A three-helix minibinder against a CBS domain-containing protein

The starting design was a 76-residue minibinder set against a CBS domain-containing protein from Yinghuangia. All structures and effects described here are predictions from models, and none was checked by experiment.

Target: MDDEANTQSAGSAQDLVATPVRDVMSVALVTVADDESVLMAWEIMQRTGFHHLPVMNSEGRCLGILERAELAVACAAPATAVSEARVLDLISEQHPVIHDHAPVSRAAVLMTQVGADALPVLDASGALAGMLTARDIVALVAGQPKRRPGPAGAGPVHFSLEPVLPYPFDD

Starting binder: MSEEERRRARRILFDAQIELAMTQIEYHETGDEKLLDRIEYLSKRVEYYERKLGGDGEVIKKFMANMRKILRYLAQ

Predicted complex (target, then binder):
């Protein structure tokens, strides 16, 4: 039988309003450059098992999130078209974002309005601070957040996989 | 180094980077100290192949910086 519940998280609607996004977001991220090939991004997803990859431009700004389903559809195209496709081609120009201080309830409303299940989370400077997924929100509602918030000022643990290689090869 | 050897080294470096990132992320999520030996091995592998390809250490430096952040997080 379950013992006394931890009082840190109640999993109520009040938690969604009271909890800032930074307290539940994922901060250990693998990202891809916007000029990376669609095939390389697909291989990264296959190798890592991640369903979402933030896309970064050369200035270090996040342009949006690639979803596994989007990549799977793109990779079903004829081989010559896939070999020329870049990750930037899959990211809408106005991909929605949320700020790290915003309540989780606001992220949930935004996800519902735009049909997104992951949002880039930005700090006050506009830099990528983390990623919030619908699964993170479900975990909070269930009273089972995965980890406590990281130390203030630590920033994300950010894995940009470089040097980027051309997709393997006519071996 | 031949062109074929260079292509092979780039593939190995890419694979090692993926494995290192995944292992560091798992360590961040679990705190399982059994992963530290694997992280050390993969870090040396990334560093070796980066140098073999003429790199200036920027790749391994990023992984070491990430590891320091993870250790601070887990020490709380």
């Amino acid at each position: 039988m379950d013992d006394e519940a931890n009082t840190q998280s109640a999993g109520s609607a009040q938690d969604l309003v009271a909890t800032p996004v930074r307290d539940v977001m994922s901060v250990a991220l693998v990202t891809v450059a916007d000029d990376e090939s669609v095939l390389m991004a697909w291989e990264i997803m296959q190798r890592t098992g991640f369903h979402h990859l933030p896309v970064m431009n050369s200035e270090g700004r996040c342009l949006g999130i690639l979803e596994r389903a989007e990549l799977a559809v793109a990779c079903a195209a004829p081989a010559t078209a896939v070999s020329e496709a870049r990750v930037l081609d899959l990211i809408s120009e106005q991909h929605p974002v949320i700020h790290d201080h915003a309540p989780v309830s606001r992220a949930a409303v935004l996800m519902t309005q735009v049909g997104a299940d992951a949002l880039p989370v930005l700090d006050a400077s506009g830099a990528l601070a983390g990623m919030l997924t619908a699964r993170d929100i479900v975990a909070l509602v269930a009273g089972q957040p995965k980890r406590r918030p990281g130390p203030a000022g630590a920033g994300p643990v950010h894995f940009s996989l470089e040097p980027v290689l051309p997709y393997p090869f006519d071996d | 180094m031949s062109e074929e050897e260079r292509r092979r080294a780039r593939r190995i470096l890419f694979d090692a980077q993926i494995e290192l990132a995944m292992t560091q992320i798992e360590y961040h999520e679990t705190g399982d100290e059994k992963l530290l030996d694997r992280i050390e091995y993969l870090s040396k592998r990334v560093e070796y192949y980066e140098r073999k390809l003429g790199g200036d250490g920027e790749v391994i430096k990023k992984f070491m910086a990430n590891m320091r952040k993870i250790l601070r997080y887990l020490a709380q």

The binder sat on the target through its first and third helices. Helix 1 laid Phe14, Ile18 and Met22 across the target surface from Met40 to Phe50, while its Asp15 formed a salt bridge with target Arg47. Helix 3 followed a target loop and strand from Arg148 to Glu162, and both helices met at target Phe159. Each mutant was made from, and compared with, the best design up to that point, called the reference.

The mutation H28F replaced a helix 1 histidine that only grazed target Val27, Ala28, Arg147 and Val157. Predicted binding was stronger, and the mutant became the reference. The phenylalanine rested against target Val27 and Ala28, whose small nonpolar side chains probably suited a hydrocarbon ring better than a polar imidazole. Binder Tyr73 also shifted, trading a hydrogen bond to the target backbone at Arg148 for one at Gly155.

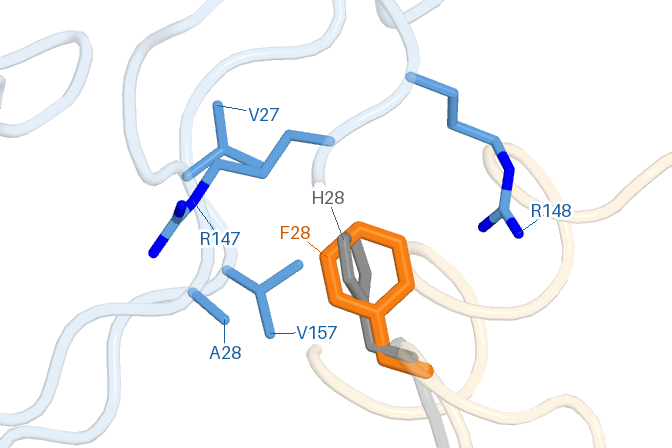
H28F is shown with the old side chain in gray, the new one in orange, and target Val27, Ala28, Arg147, Arg148 and Val157 in blue. Dashes in these pictures mark polar contacts in a single prediction; the text counts only contacts that most of the models share.

In R7K/R10Q/F28H, binder Arg7 had lacked a regular partner, Arg10 had touched target Val164, and Phe28 had covered target Val27 and Ala28. The mutant ranked far worse and could not be placed reliably on the target. Because the starting design had docked with histidine at position 28, the arginine replacements may have contributed.

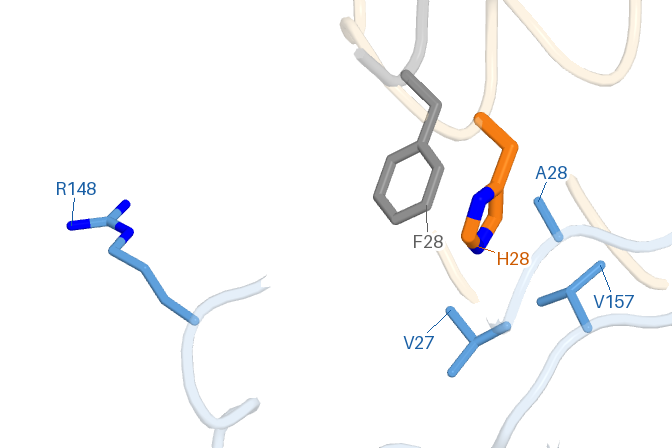
F28H is shown beside target Val27, Ala28, Arg148 and Val157.

L13W/A21M/K34E changed a leucine that brushed target Val164, an alanine against target Phe159, and a helix 2 lysine outside the interface. It ranked better, and all three mutations were carried forward. Binder Trp13 lay against target Glu162 and Leu165, Met21 reached target Val30, Phe50, Phe159 and Leu161, and Glu34 found no partner. The long, flexible methionine appeared to fill a hydrophobic pocket, although this mutant alone could not apportion the gain.

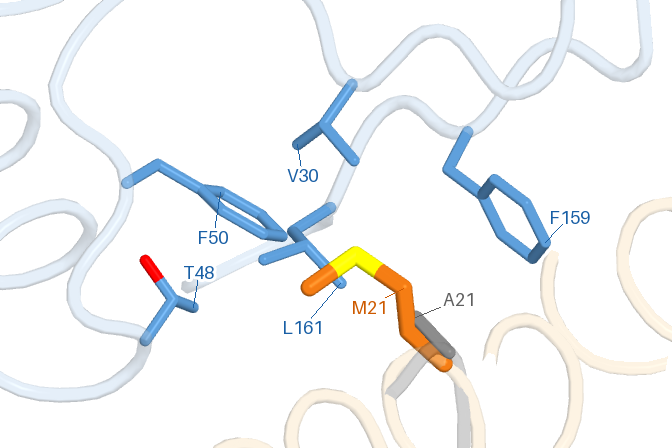
A21M is shown among target Val30, Thr48, Phe50, Phe159 and Leu161.

F63M/N66E/K69Y altered helix 3. Binder Phe63 had touched target Phe159, Asn66 had hydrogen-bonded to the target backbone at His158, and Lys69 had done so at Ala154 and Pro156. Predicted binding was far weaker, with no dependable bound arrangement. Disturbing an aromatic contact and the backbone bonds together probably loosened the helix from the target loop and strand.

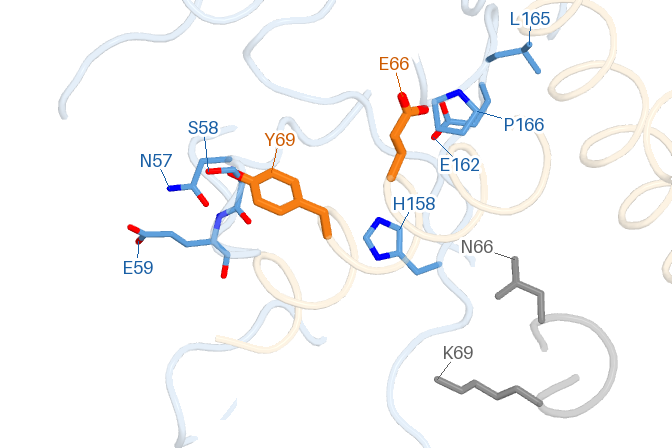
K69Y and N66E are overlaid on the reference pose, with target residues including His158, Glu162 and Leu165.

M21A shortened the side chain lying among target Val30, Phe50, Phe159 and Leu161. This mutant ranked worse. Alanine reached only Phe159 of that group, and the contacts of binder Phe14 with target Leu161 and of binder Phe28 with target Val157 also lapsed. The single change showed that methionine contributed in its own right, most likely by filling the pocket.

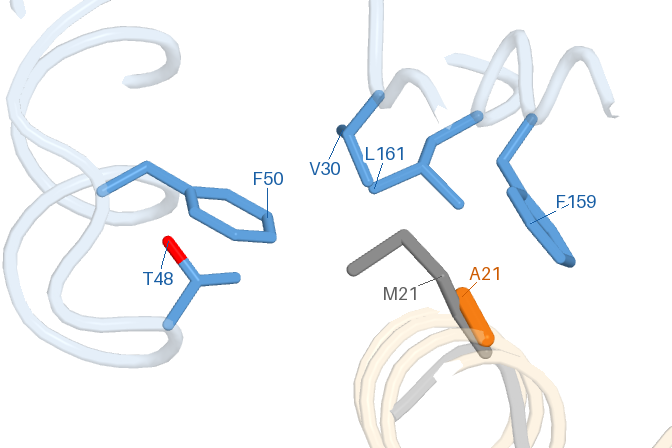
M21A is shown with target Val30, Thr48, Phe50, Phe159 and Leu161.

W13L/N66M/Q76E replaced the tryptophan on target Glu162 and Leu165, the asparagine bonded to target His158, and the terminal glutamine bonded to the backbone of target Pro149. The result was much weaker predicted binding. Binder Leu13 made no lasting contact, Met66 lay along the target strand without a hydrogen bond, and Glu76 touched only target Pro151. New contacts elsewhere apparently did not offset the lost ring and backbone bonds.

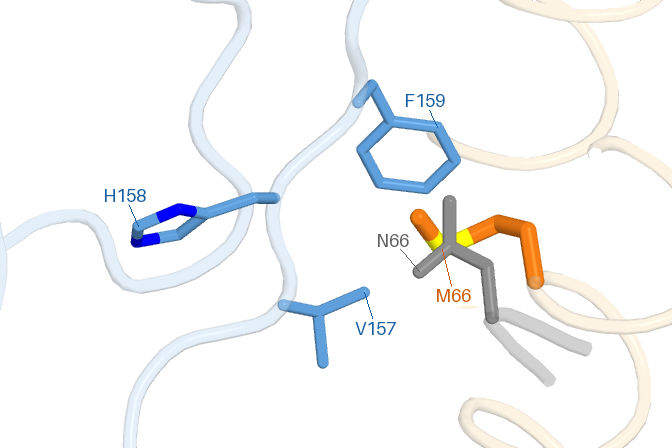
N66M is shown beside target Val157, His158 and Phe159.

Y41R changed a helix 2 tyrosine that had no consistent contact with the target. The ranking was essentially unchanged, and the mutation was not kept. Arginine found no partner either, which suggested that the position mattered little to recognition.

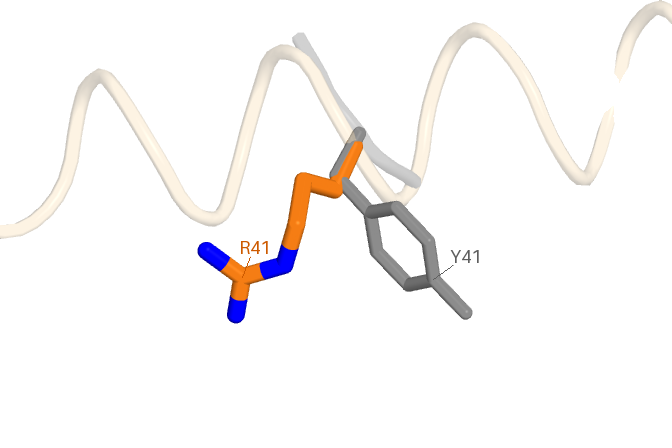
Y41R is shown with no target residue near enough to be drawn.

Q17H/K69R/Q76Y involved three binder residues that hydrogen-bonded to the target backbone: the first at Glu162, the second at Ala154 and Pro156, and the third at Pro149. It ranked far below the reference. Binder His17 and Tyr76 touched the target without such bonds, Arg69 bonded to target Gly155 instead, and Arg11 lost its salt bridge to target Glu43. Simple surface contact seemed a poor substitute for the original polar pairings.

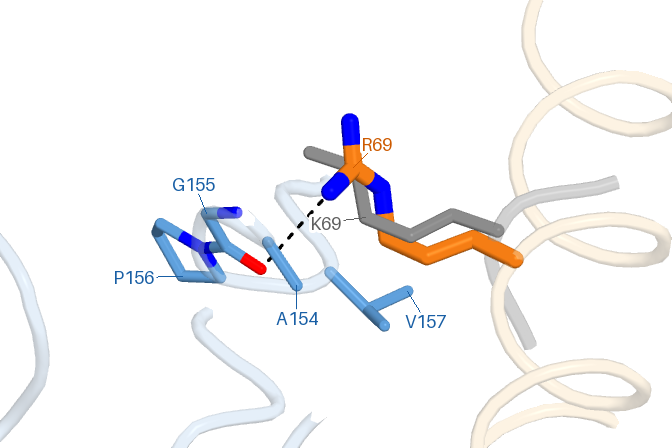
K69R is shown along target Ala154, Gly155, Pro156 and Val157.

D15Q/I25V/K69L neutralized the aspartate paired with target Arg47, trimmed an isoleucine on target Phe159, and replaced the lysine bonded to the target loop. Predicted binding fell steeply, and no trustworthy complex emerged. Glutamine cannot form a salt bridge and a leucine side chain cannot donate hydrogen bonds, so either loss, or the smaller valine, could have been responsible.

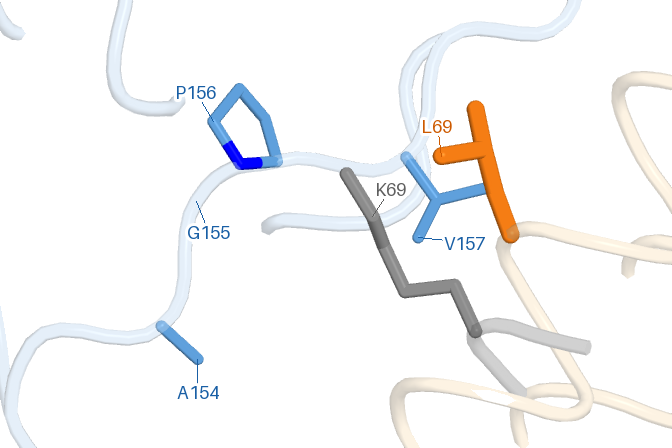
K69L is shown with target Ala154, Gly155, Pro156 and Val157.

In I70K/Y73R/Q76K, the isoleucine had touched target Val157, the tyrosine had spanned target Val27 and the stretch from Gly150 to Val157, and the glutamine had held target Pro149. The mutant ranked far worse, and the binder shifted on the target. Its Arg73 bonded to the loop backbone, but Lys70 and Lys76 made little or no contact, and Phe28 left target Val27 and Ala28. Added charges were probably ill suited to this largely nonpolar surface.

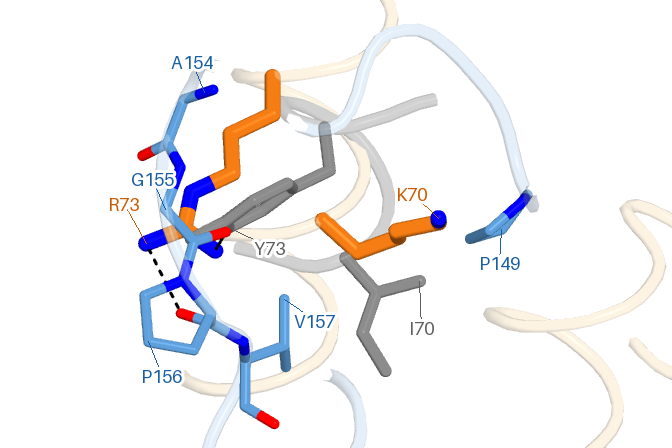
Y73R and I70K are shown near target Pro149 and Ala154 to Val157, with the reference binder overlaid on the mutant's pose.

I18A/F28E/K62A altered an isoleucine against target Arg47, the phenylalanine over target Val27, Ala28 and Val157, and a lysine paired with target Glu162. Predicted binding was far weaker, and the binder's position became uncertain. A carboxylate facing a nonpolar patch was a plausible cause, though it could not be separated from the two truncations.

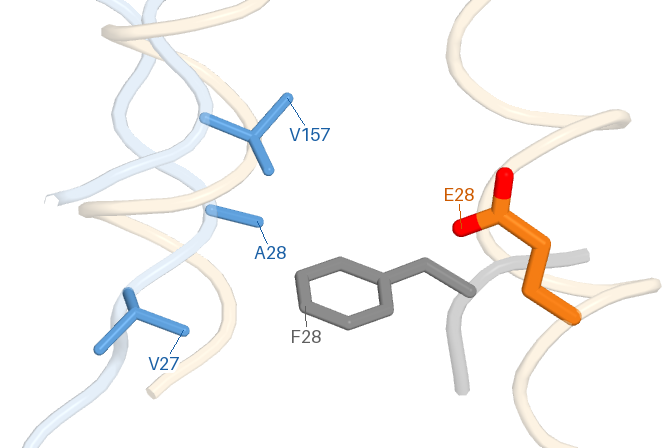
F28E is overlaid on the reference pose beside target Val27, Ala28 and Val157.

V59L enlarged a helix 3 valine that leaned on target Glu162. Predicted binding stayed about level, and the reference was retained. Leucine kept the same contact, so either aliphatic residue seemed adequate. A new hydrogen bond from the backbone of binder Gln76 to target Arg148 brought no evident benefit.

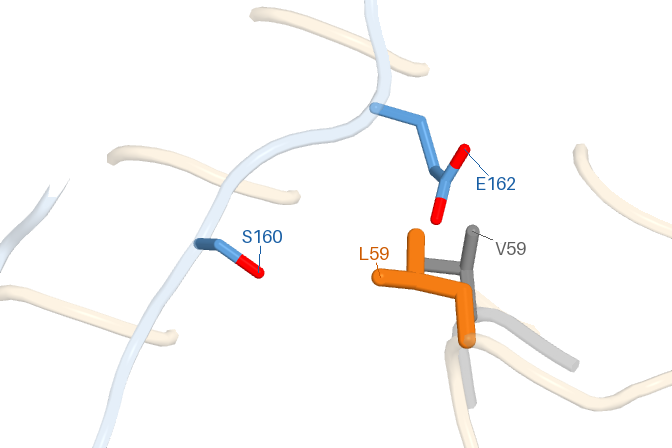
V59L is shown next to target Ser160 and Glu162.

Y73E removed a ring that had touched target Val27, Gly150, Pro151, Ala154 and Val157 and hydrogen-bonded to the backbone of Gly155. The mutant ranked worse. Glutamate met target Pro149 and Pro151 and bonded to the backbone of Ala152, while binder Gln76 lost its hold on the loop. Tyrosine probably suited this glycine- and proline-rich stretch by combining a broad face with a polar tip.

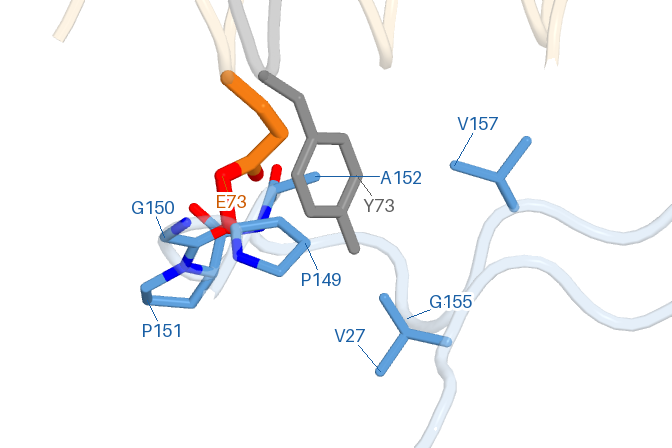
Y73E is shown with target residues including Val27, Pro149, Pro151, Ala152 and Gly155.

I70L exchanged the isoleucine on target Val157 for its isomer. Predicted binding weakened. Leucine still touched that valine, but binder Phe28 no longer did. The position of the side-chain branch may have governed the local fit, although the contacts offered only a partial explanation.

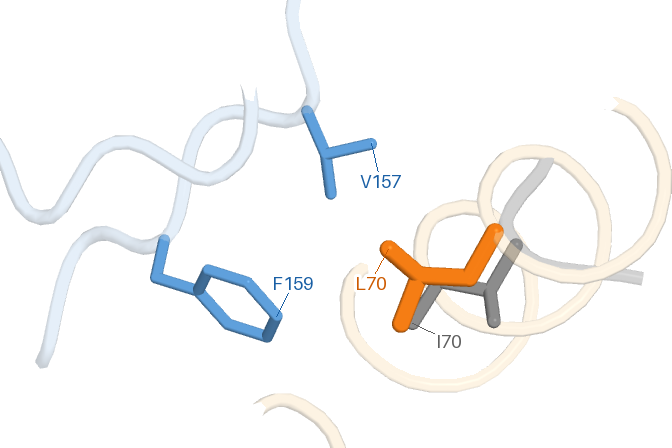
I70L is shown beside target Val157 and Phe159.

Q24V replaced a helix 1 glutamine lying against target Phe159. It ranked far worse. Valine made no lasting contact, and although binder Ile70 now reached target Phe159, binder Gln17 and Lys69 lost their bonds to the target backbone at Glu162 and Ala154, respectively. Reach seemed to matter more here than hydrophobicity.

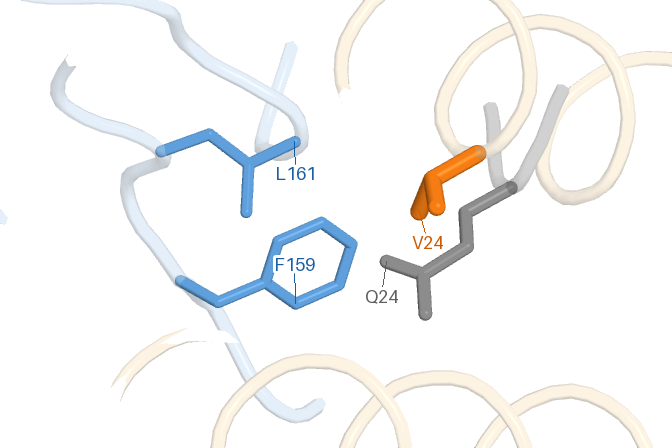
Q24V is shown with target Phe159 and Leu161.

M21L/L53T/R72L changed the methionine in the hydrophobic pocket, a helix 2 leucine on target Leu165, and an arginine that skimmed target Pro151. Predicted binding was much weaker, with no convincing placement of the binder. Branched leucine may have fitted the pocket poorly, or threonine may have given up a useful nonpolar contact, but neither effect was isolated.

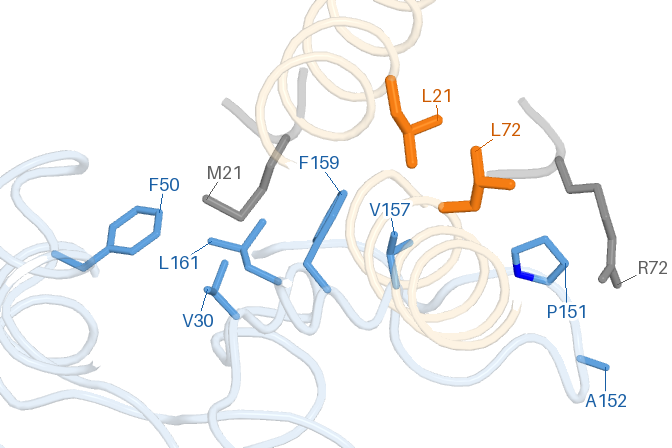
M21L and R72L are overlaid on the reference pose, with target residues including Val30, Phe50, Pro151 and Phe159.

F28G removed the side chain covering target Val27, Ala28 and Val157. The mutant ranked far worse and yielded no well-defined complex. This supported the value of a ring over that patch, although glycine may also have destabilized helix 1.

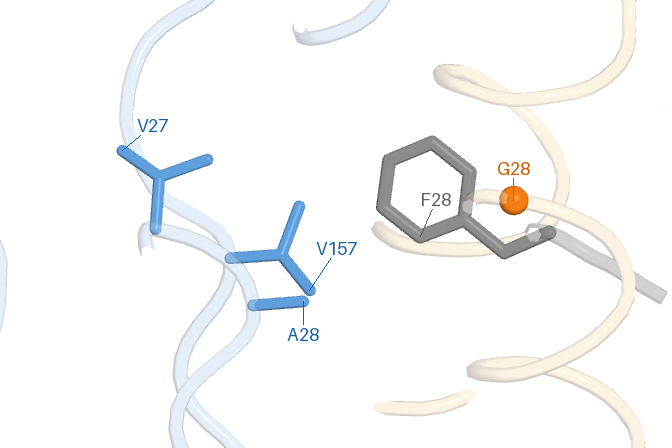
F28G is shown beside target Val27, Ala28 and Val157.

N66V replaced the asparagine that touched target Val157 and Phe159 and bonded to the backbone of His158 between them. Weaker predicted binding followed. Valine touched only target Phe159, which binder Phe63 no longer reached. As with methionine at this position, the likely shortcoming was the lack of an amide to pair with the strand backbone.

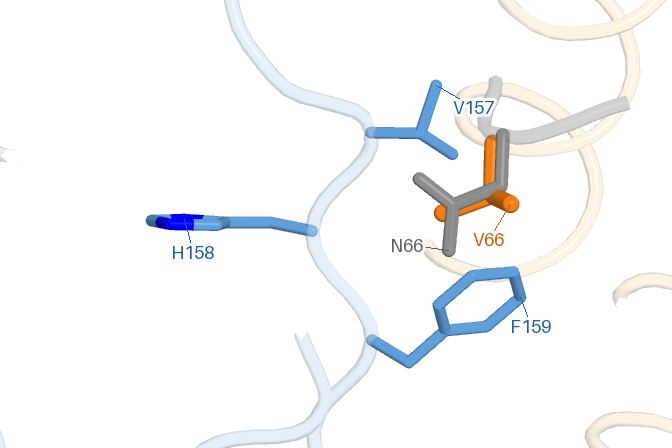
N66V is shown with target Val157, His158 and Phe159.

The best design overall was L13W/A21M/H28F/K34E. It ranked far better than the starting design, and its interface was predicted with confidence.

Final binder: MSEEERRRARRIWFDAQIELMMTQIEYFETGDEELLDRIEYLSKRVEYYERKLGGDGEVIKKFMANMRKILRYLAQ

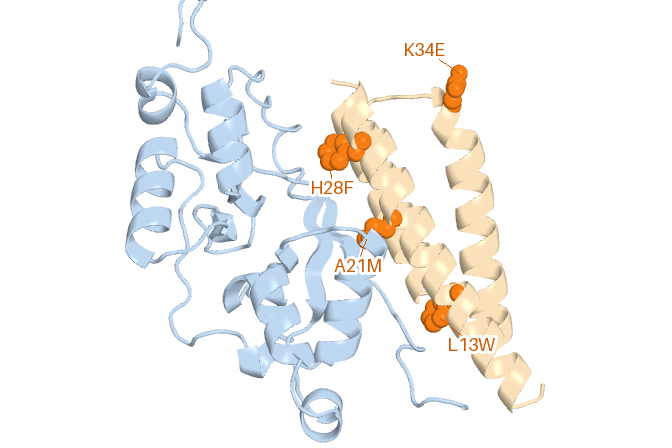
The final complex is shown with the target in pale blue, the binder in pale orange, and the side chains changed by L13W/A21M/H28F/K34E as orange spheres.

The predictions favored a binder that covered the target's nonpolar surface with large side chains from helix 1. The clearest cases were methionine at position 21, in the pocket formed by target Val30, Phe50, Phe159 and Leu161, and phenylalanine at 28, over target Val27, Ala28 and Val157. Position 24 did better with the reach of glutamine than with valine. On helix 3, the predictions favored asparagine at 66 for the strand backbone, isoleucine at 70 against target Val157, and tyrosine at 73 across the loop.

Binder Trp13 and Phe14, the backbone bonds made by Gln17, Lys69 and Gln76, and the salt bridges of Asp15 and Lys62 also belonged to the favored interface, though none was varied alone. Binder positions 41 and 59 tolerated the replacements tried. The changes to avoid were shortening the side chains that reached nonpolar patches, placing charges against those patches, and giving up hydrogen bonds to the target backbone for surface contact alone.